# Shaping a nanobody against a bacterial mRNA interferase

The target is a bacterial mRNA interferase: MVILQGDIYWLHLSEPKGSEPGYSHPVVIISNDSFNISNINTVSVVLLTSNQKWANIIGNVRLLKGEGNLPKSCIANITQITTINKSELGEKIGKLSNSKIEEIIAGINFYIKRRII

The starting nanobody, numbered sequentially along its chain: QVQLQESGGGLVQPGGSLRLSCAASGTTLSNRVVGWYRQAPGKERELVASIDDDGSIWYAESVEGRFTISRDNVKNTLYLQMNSLKPEDTAMYYCRDYNRNSWGQGTQVTVSS

A model of the two together, with the target as the first chain:
Amino acid sequence: MVILQGDIYWLHLSEPKGSEPGYSHPVVIISNDSFNISNINTVSVVLLTSNQKWANIIGNVRLLKGEGNLPKSCIANITQITTINKSELGEKIGKLSNSKIEEIIAGINFYIKRRII
Amino acid sequence: QVQLQESGGGLVQPGGSLRLSCAASGTTLSNRVVGWYRQAPGKERELVASIDDDGSIWYAESVEGRFTISRDNVKNTLYLQMNSLKPEDTAMYYCRDYNRNSWGQGTQVTVSS
Repeated sequence: MVILQGDIYWLHLSEPKGSEPGYSHPVVIISNDSFNISNINTVSVVLLTSNQKWANIIGNVRLLKGEGNLPKSCIANITQITTINKSELGEKIGKLSNSKIEEIIAGINFYIKRRII
Repeated sequence: QVQLQESGGGLVQPGGSLRLSCAASGTTLSNRVVGWYRQAPGKERELVASIDDDGSIWYAESVEGRFTISRDNVKNTLYLQMNSLKPEDTAMYYCRDYNRNSWGQGTQVTVSS
């Protein structure tokens, strides 16, 4: 399985409280391909949320229905960067355009860039 | 156990129509984001149509105006009405609940003269 930056995967989650089994949550691979194709067991991702209240956080990126085969508009939440084992990824959903990947990386850089006030 | 069962595929001539069904068990489809995907031989799976949890509908450009997605919450079934079929629509068609790790086995649609 080849995991590349900008790919969207289902991340399989444990059952929420009292809910049906088998929940999945979409994530975007943000680690670069030099690390992704290596023997390192992990990748870094950002969560995609359909909750529109996150749309106004500076640096977050809106993804439209149909982008990357997403069936609903989502927000790439650049404040929720998570490192996971490659084995935790489910099936690939799709892939973002290069321009969307660049927007997400720029949002992450804005978030982590040191600011002196 | 969540299961999705697609049906309604078959062989049809160009310009023909088919109606695909996806019956769900072990979950409900109401108020969920659901969609139809297709995979032609040698190609990656692509989203064809979706209904989100507020009822908003999306279609891929290649099928807009020809395909209609719908959901029957009483029967717990998702539909895809396919009209004016073209050879390019030949693929295995799958339904999926967006937030579930649930694919059906798929139903084959073949459009050939």

All structures and outcomes here are computed rather than measured, with each effect judged by comparing predicted interfaces.

## CDR3 and the surface around target W10

The first candidate carries R32M/R100N. Binder R32 in CDR1 has no steady contact, while R100 in CDR3 forms a salt bridge with target E20 and a hydrogen bond with target Y23, lying against both. The candidate comes out far behind in the prediction, so the starting design remains the parent sequence, the best so far and the basis for further changes. No reliable binding pose emerges. Asparagine lacks the reach and charge of arginine, a plausible cause, although R32M may contribute.

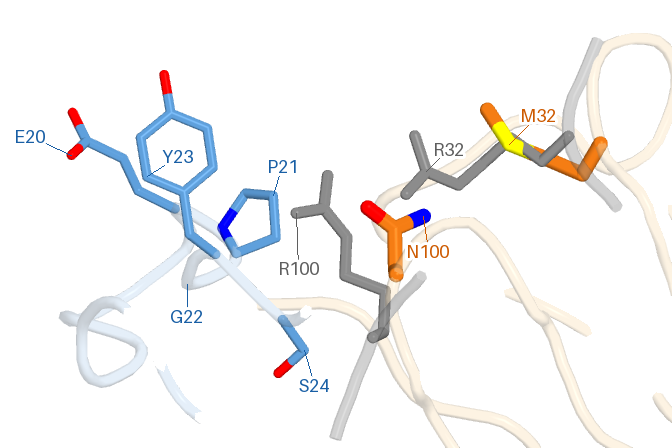
R100N and R32M with target E20 and Y23, showing old side chains in gray, new ones in orange and target residues in blue. Each close-up shows one of several predicted models, with close polar atoms joined by dashes; the description keeps to bonds found in a majority of the models.

R96K/N101R alters two CDR3 positions. Binder R96 rests on target W10, and N101 hydrogen bonds to target H12 and, through its backbone, to target G22 and S24. This candidate ranks higher and becomes the parent sequence. K96 still rests on the tryptophan. R101 keeps the bonds to H12 and G22, loses the one to S24 and adds packing against G22. The longer side chain may cover this surface better, but the two changes cannot be judged separately.

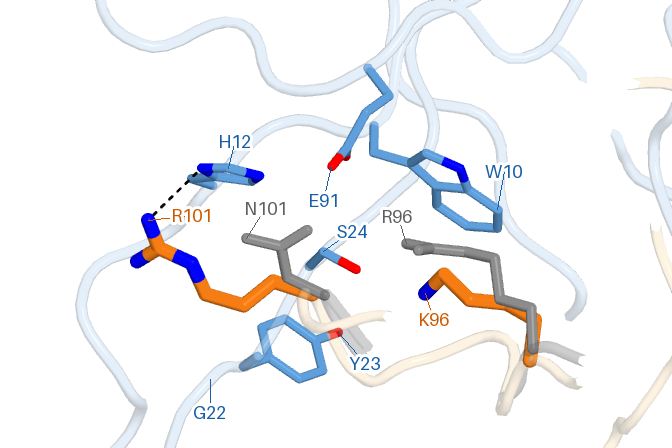
N101R and R96K with target W10, H12, G22 and S24.

In K96Y/Y98W, the binder residues replaced are K96, against target W10, and Y98, against target W10, P26 and P71. The prediction puts this pair far ahead, and both changes are carried forward. Y96 hydrogen bonds to W10, while W98 keeps the old tyrosine's partners and also reaches target L70 and I93. The larger indole ring probably fills this hydrophobic patch more completely.

The pose shifts too. Binder Y37 now lies against target N69, and binder S56 hydrogen bonds to target K65, while binder N99 and R100 give up their polar links to target S24 and E20. The gain therefore cannot be assigned to one ring.

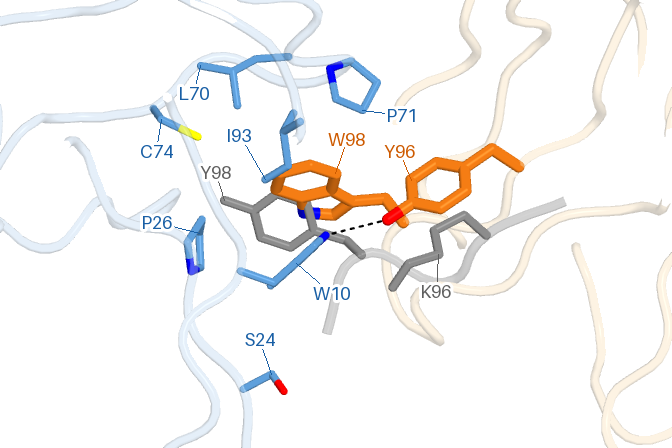
Y98W and K96Y with target W10, P26, L70, P71 and I93.

## The target's K65 to K72 loop and the neighboring strands

W58E/Y96L replaces two aromatic residues. Binder W58 in CDR2 covers target K65 and G66 and hydrogen bonds to the K65 backbone, while Y96 bonds to target W10. The candidate ranks far lower than the parent sequence, with no dependable pose. Glutamate might seem a natural partner for a lysine, but it offers no broad face to lay against the loop, and a leucine side chain cannot hydrogen bond. Either loss could matter.

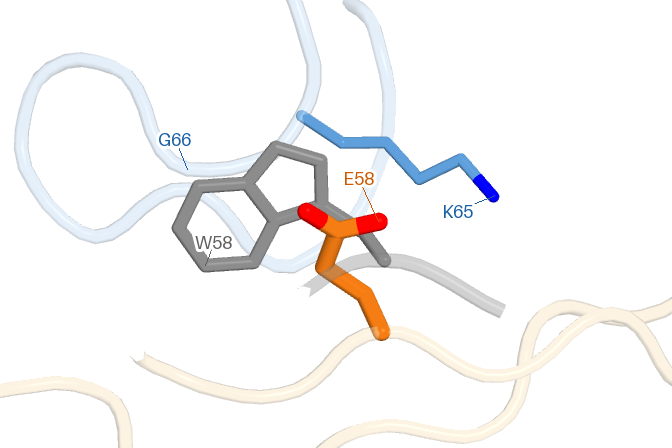
W58E beside target K65 and G66.

S50H/D52E lies wholly in CDR2. Binder S50 sits against target P71 and hydrogen bonds to its backbone, and D52 forms salt bridges with target K65 and K72. In the prediction this candidate falls far behind, and its placement on the target is uncertain. Both new side chains are larger. Histidine may crowd the proline, while glutamate, despite keeping the charge, may hold it too far out to serve both lysines.

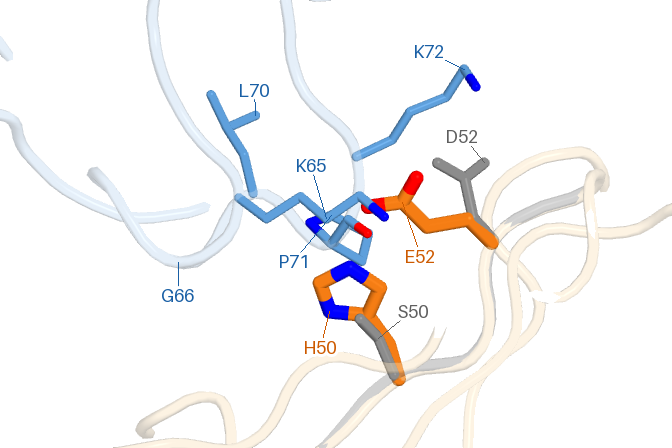
D52E and S50H laid onto the parent sequence's pose, with target K65, P71 and K72.

V33T/Y96R changes binder V33 in CDR1, which touches target P71 and K72, along with Y96, the partner of target W10. It ranks lower. T33 keeps the valine's contacts and adds a hydrogen bond to K72. R96 leans on W10 and forms a salt bridge with target E91, but the hydrogen bond to W10 is gone, as is the one from binder S56 to target K65. The new polar contacts apparently do not repay these losses, perhaps because polar groups must shed water to make them.

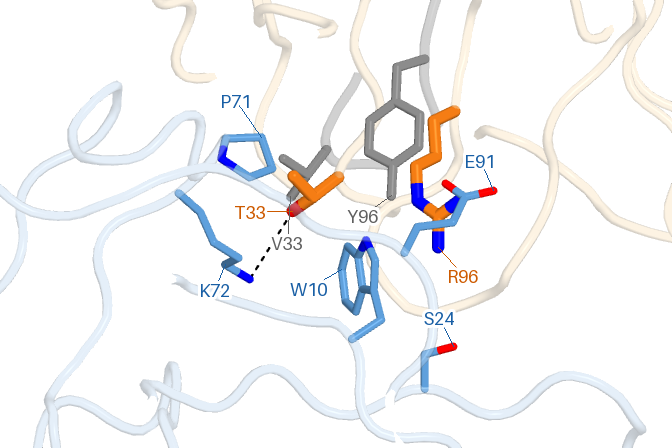
V33T and Y96R with target W10, P71, K72 and E91.

S56L/W98M replaces binder S56, hydrogen bonded to target K65, and W98, which spans target W10, P26, L70, P71 and I93. The result is a far lower rank and no trustworthy pose. Methionine is hydrophobic, but its thin, flexible chain probably cannot cover the patch as an indole does. Leucine also removes the hydroxyl at position 56, so the cause may be shared.

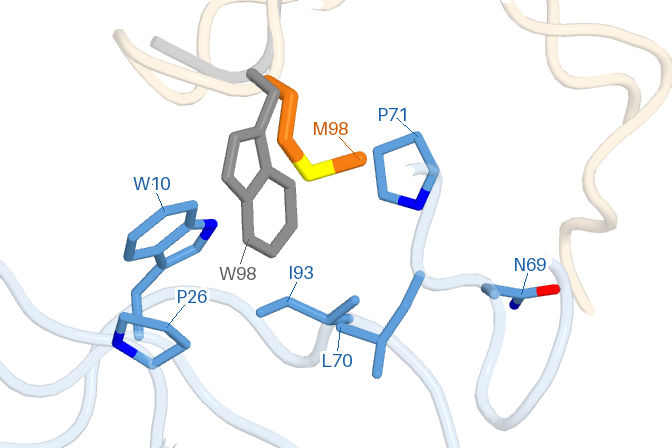
W98M laid onto the parent sequence's pose, with target W10, P26, L70, P71 and I93.

V33S/S56D alters the binder valine against target P71 and K72 and the serine bonded to target K65. This candidate comes out far behind. D56 does form a salt bridge with K65, but S33 touches only K72, and binder D52 loses its salt bridge to that lysine. Serine may be too small to cover the proline, and another acid in CDR2 may disturb the existing charge pairs.

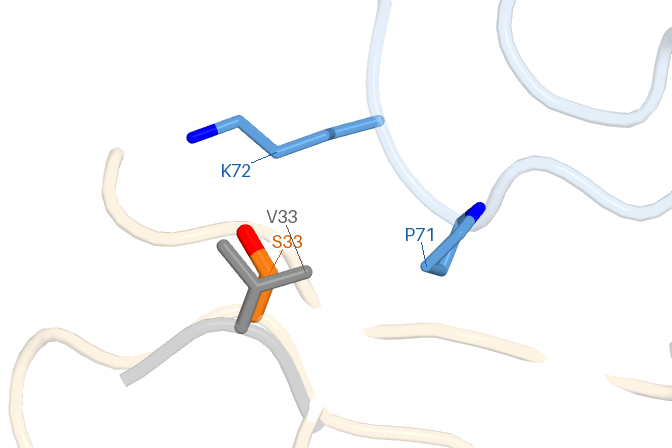
V33S beside target P71 and K72.

With S56Q/Y96W, the contacts in question are the hydrogen bonds from binder S56 to target K65 and from Y96 to target W10. The prediction ranks it far below the parent sequence. Q56 only grazes K65, and W96 meets W10 without a hydrogen bond. The pose moves, bringing binder R101 to target H12 and E15, but costing binder D52 its salt bridge with target K72 and binder W98 its contact with target L70. A bulkier ring at 96 or a longer chain at 56 may push the binder out of register.

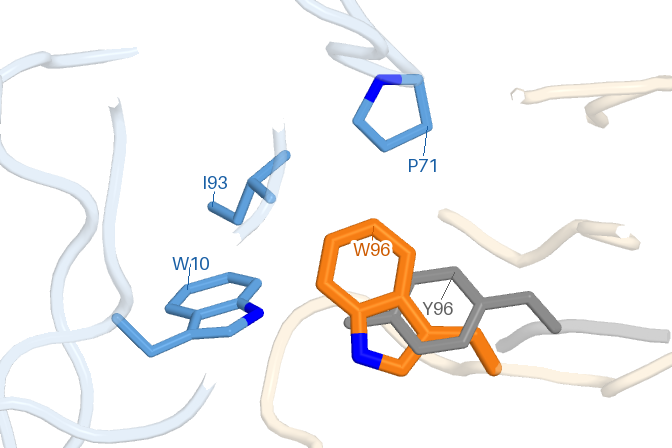
Y96W with target W10, P71 and I93.

## The CDR2 aspartates and binder position 101

D52M/R101F exchanges two charged binder residues for hydrophobic ones. D52 pairs with target K65 and K72, and R101, in the parent sequence's present pose, lies against target W10 and S24. The candidate lands far behind in the prediction and cannot be placed reliably. Methionine cannot balance the charge of either lysine, which is a likely cause, though the phenylalanine's share is unknown.

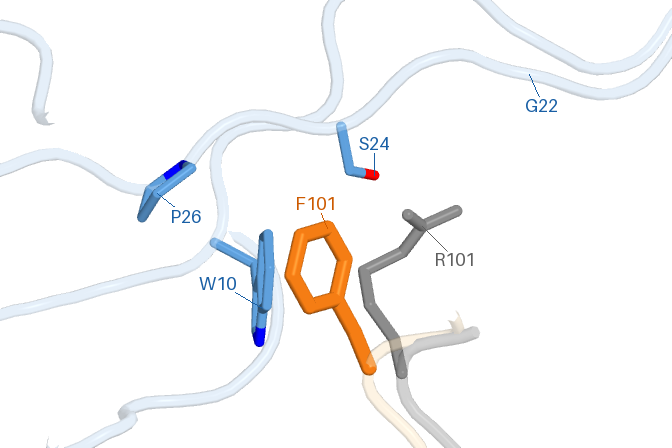
R101F laid onto the parent sequence's pose, with target W10, G22, S24 and P26.

D53H/R101H puts histidine in place of binder D53, which forms a salt bridge with target K72, and of R101, next to target W10 and S24. This one ranks lower. H53 hydrogen bonds to K72, while H101 hydrogen bonds to W10 and touches both it and target E91. Trading a charge pair for a bond from a mostly neutral histidine may explain the decline, but position 101 could also be responsible.

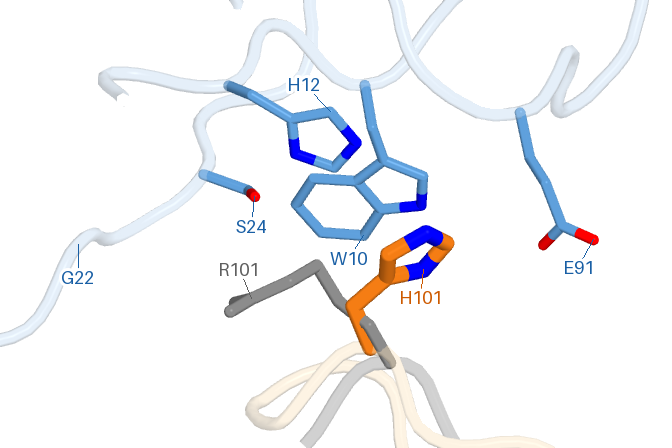
R101H with target W10, S24 and E91.

In S50V/D53W, the old binder residues are the serine bonded to the backbone of target P71 and the aspartate paired with target K72. The pair comes out far behind, leaving no credible pose to inspect. Valine has no hydroxyl for the backbone, and tryptophan brings bulk without negative charge, so both polar links are probably lost.

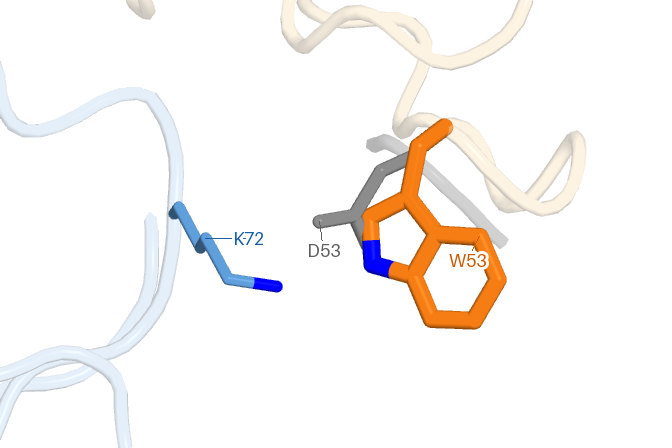
D53W laid onto the parent sequence's pose, beside target K72.

D52W/D53E changes both binder aspartates, D52 at target K65 and K72, and D53 at K72 alone. It ranks far lower, and again the prediction settles on no clear pose. An acid at 53 seems unable to make up for a large neutral ring at 52. Together with the glutamate and methionine candidates, this suggests that position 52 needs both short length and negative charge, although each of those carries a second change.

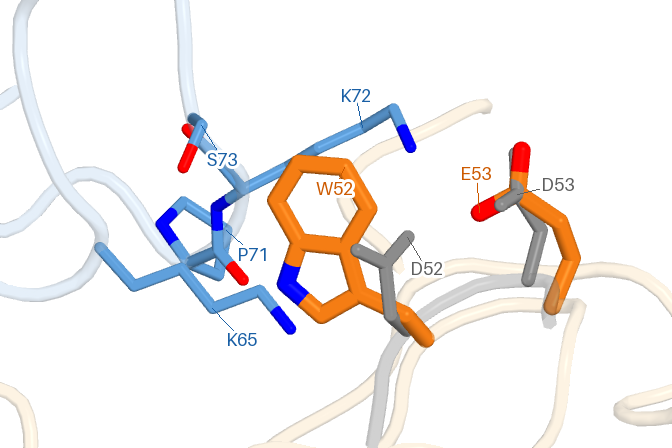
D52W and D53E laid onto the parent sequence's pose, with target K65, P71 and K72.

## Side chains facing target P71, W10 and K65

S50V/Y96I removes two binder hydroxyls, from S50, hydrogen bonded to the backbone of target P71, and from Y96, hydrogen bonded to target W10. The prediction places it far behind the parent sequence. V50 still touches the proline but cannot bond to it, I96 makes no lasting contact, and binder D52 no longer lies closely against target K72. Branched hydrophobic side chains appear to be poor substitutes where the target offers a hydrogen bond.

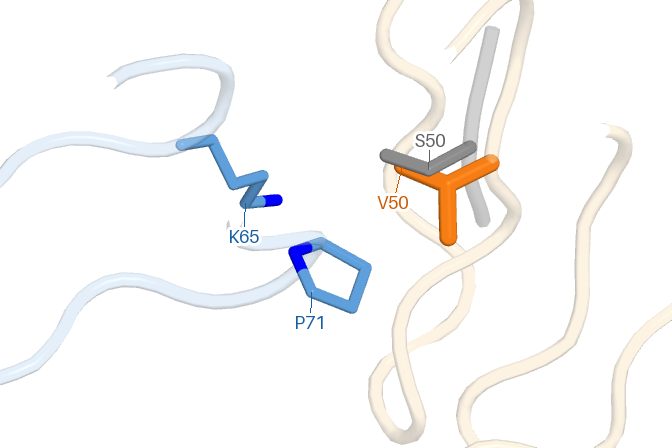
S50V with target K65 and P71.

V33I/Y96R enlarges the binder valine against target P71 and K72 and replaces the tyrosine bonded to target W10. It ranks far lower. I33 keeps the same partners, and R96 rests on W10. Binder R101 gains contacts with target H12 and G22, but binder Y37 loses its packing with target N69, and target K65 loses its packing with binder D52 and its bond to binder S56. This candidate differs from V33T/Y96R only at position 33 and falls further, so threonine is favored over isoleucine in this background. The extra bulk may nudge the target loop away.

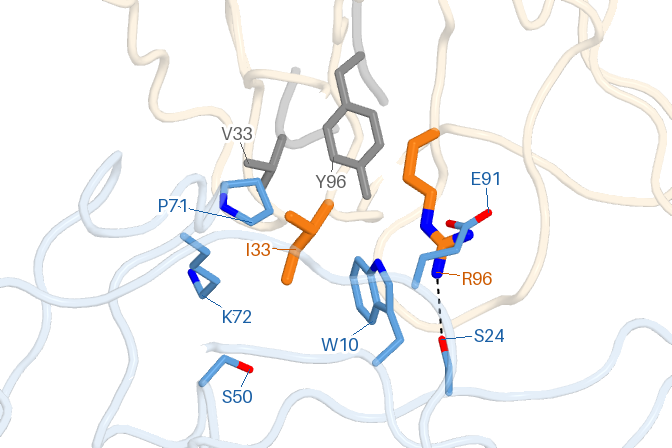
V33I and Y96R with target W10, P71, K72 and E91.

V33T/W58Y changes binder V33, against target P71 and K72, and W58, which covers target K65 and G66 and bonds to the K65 backbone. It comes out ahead in the prediction and becomes the parent sequence. T33 and Y58 preserve the packing of the residues they replace, the backbone bond from position 58 disappears, and binder W98 now also touches target K72. Threonine is close to valine in shape, and tyrosine still supplies a flat ring, which may let the loop settle more snugly. The contacts do not show which change brings the gain.

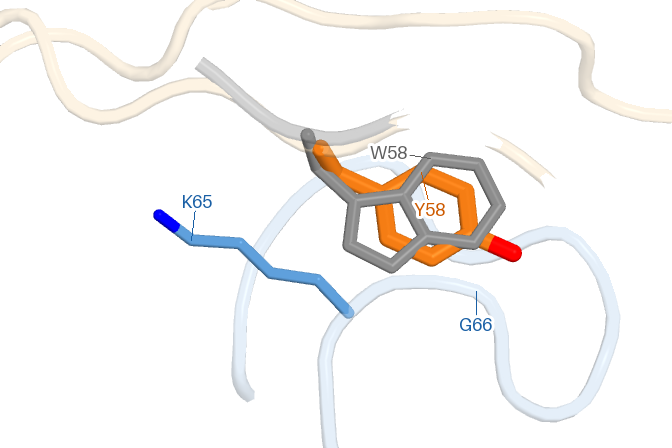
W58Y beside target K65 and G66.

## What this target wants from a binder

The best design overall carries V33T/W58Y/R96Y/Y98W/N101R and ranks far higher than the starting nanobody, with a confidently predicted interface.

Its sequence: QVQLQESGGGLVQPGGSLRLSCAASGTTLSNRTVGWYRQAPGKERELVASIDDDGSIYYAESVEGRFTISRDNVKNTLYLQMNSLKPEDTAMYYCYDWNRRSWGQGTQVTVSS

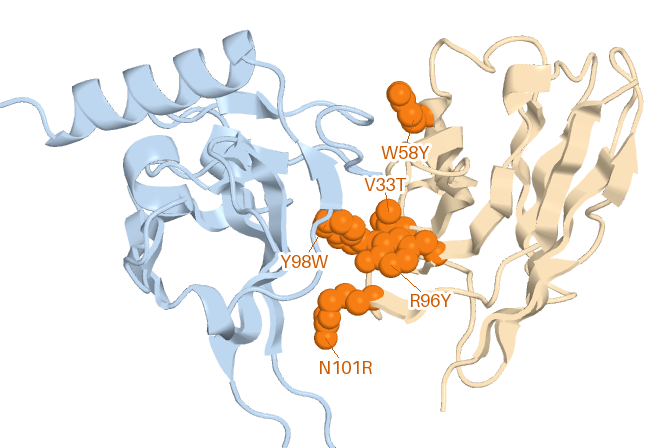
The whole final complex, with the target in pale blue, the binder in pale orange and side chains that differ from the start as orange spheres.

Because the changes come in pairs, preferences at single positions are mostly inferences. In CDR3, the predictions favor tryptophan at 98 across the hydrophobic patch of target W10, P26, L70, P71 and I93, with tyrosine at 96 hydrogen bonding to W10 and arginine at 101 alongside.

Against the target loop from K65 to K72, they favor aspartates at binder positions 52 and 53 for the lysines, and small hydrogen bonding serines at 50 and 56. Position 33 suits a side chain the size of threonine or valine, and position 58 an aromatic ring. The framework also takes part, although it is never varied: binder Y37, R45 and L47 meet target N69, binder R45 and W103 meet target E91, and binder E44 pairs with target K92.

The predictions disfavor removing the CDR2 charges, enlarging the small residues along the loop, giving up the rings at 58 and 98, or replacing the tyrosine at 96. A new salt bridge is no guarantee of a higher rank when existing packing and hydrogen bonds are lost in the same candidate.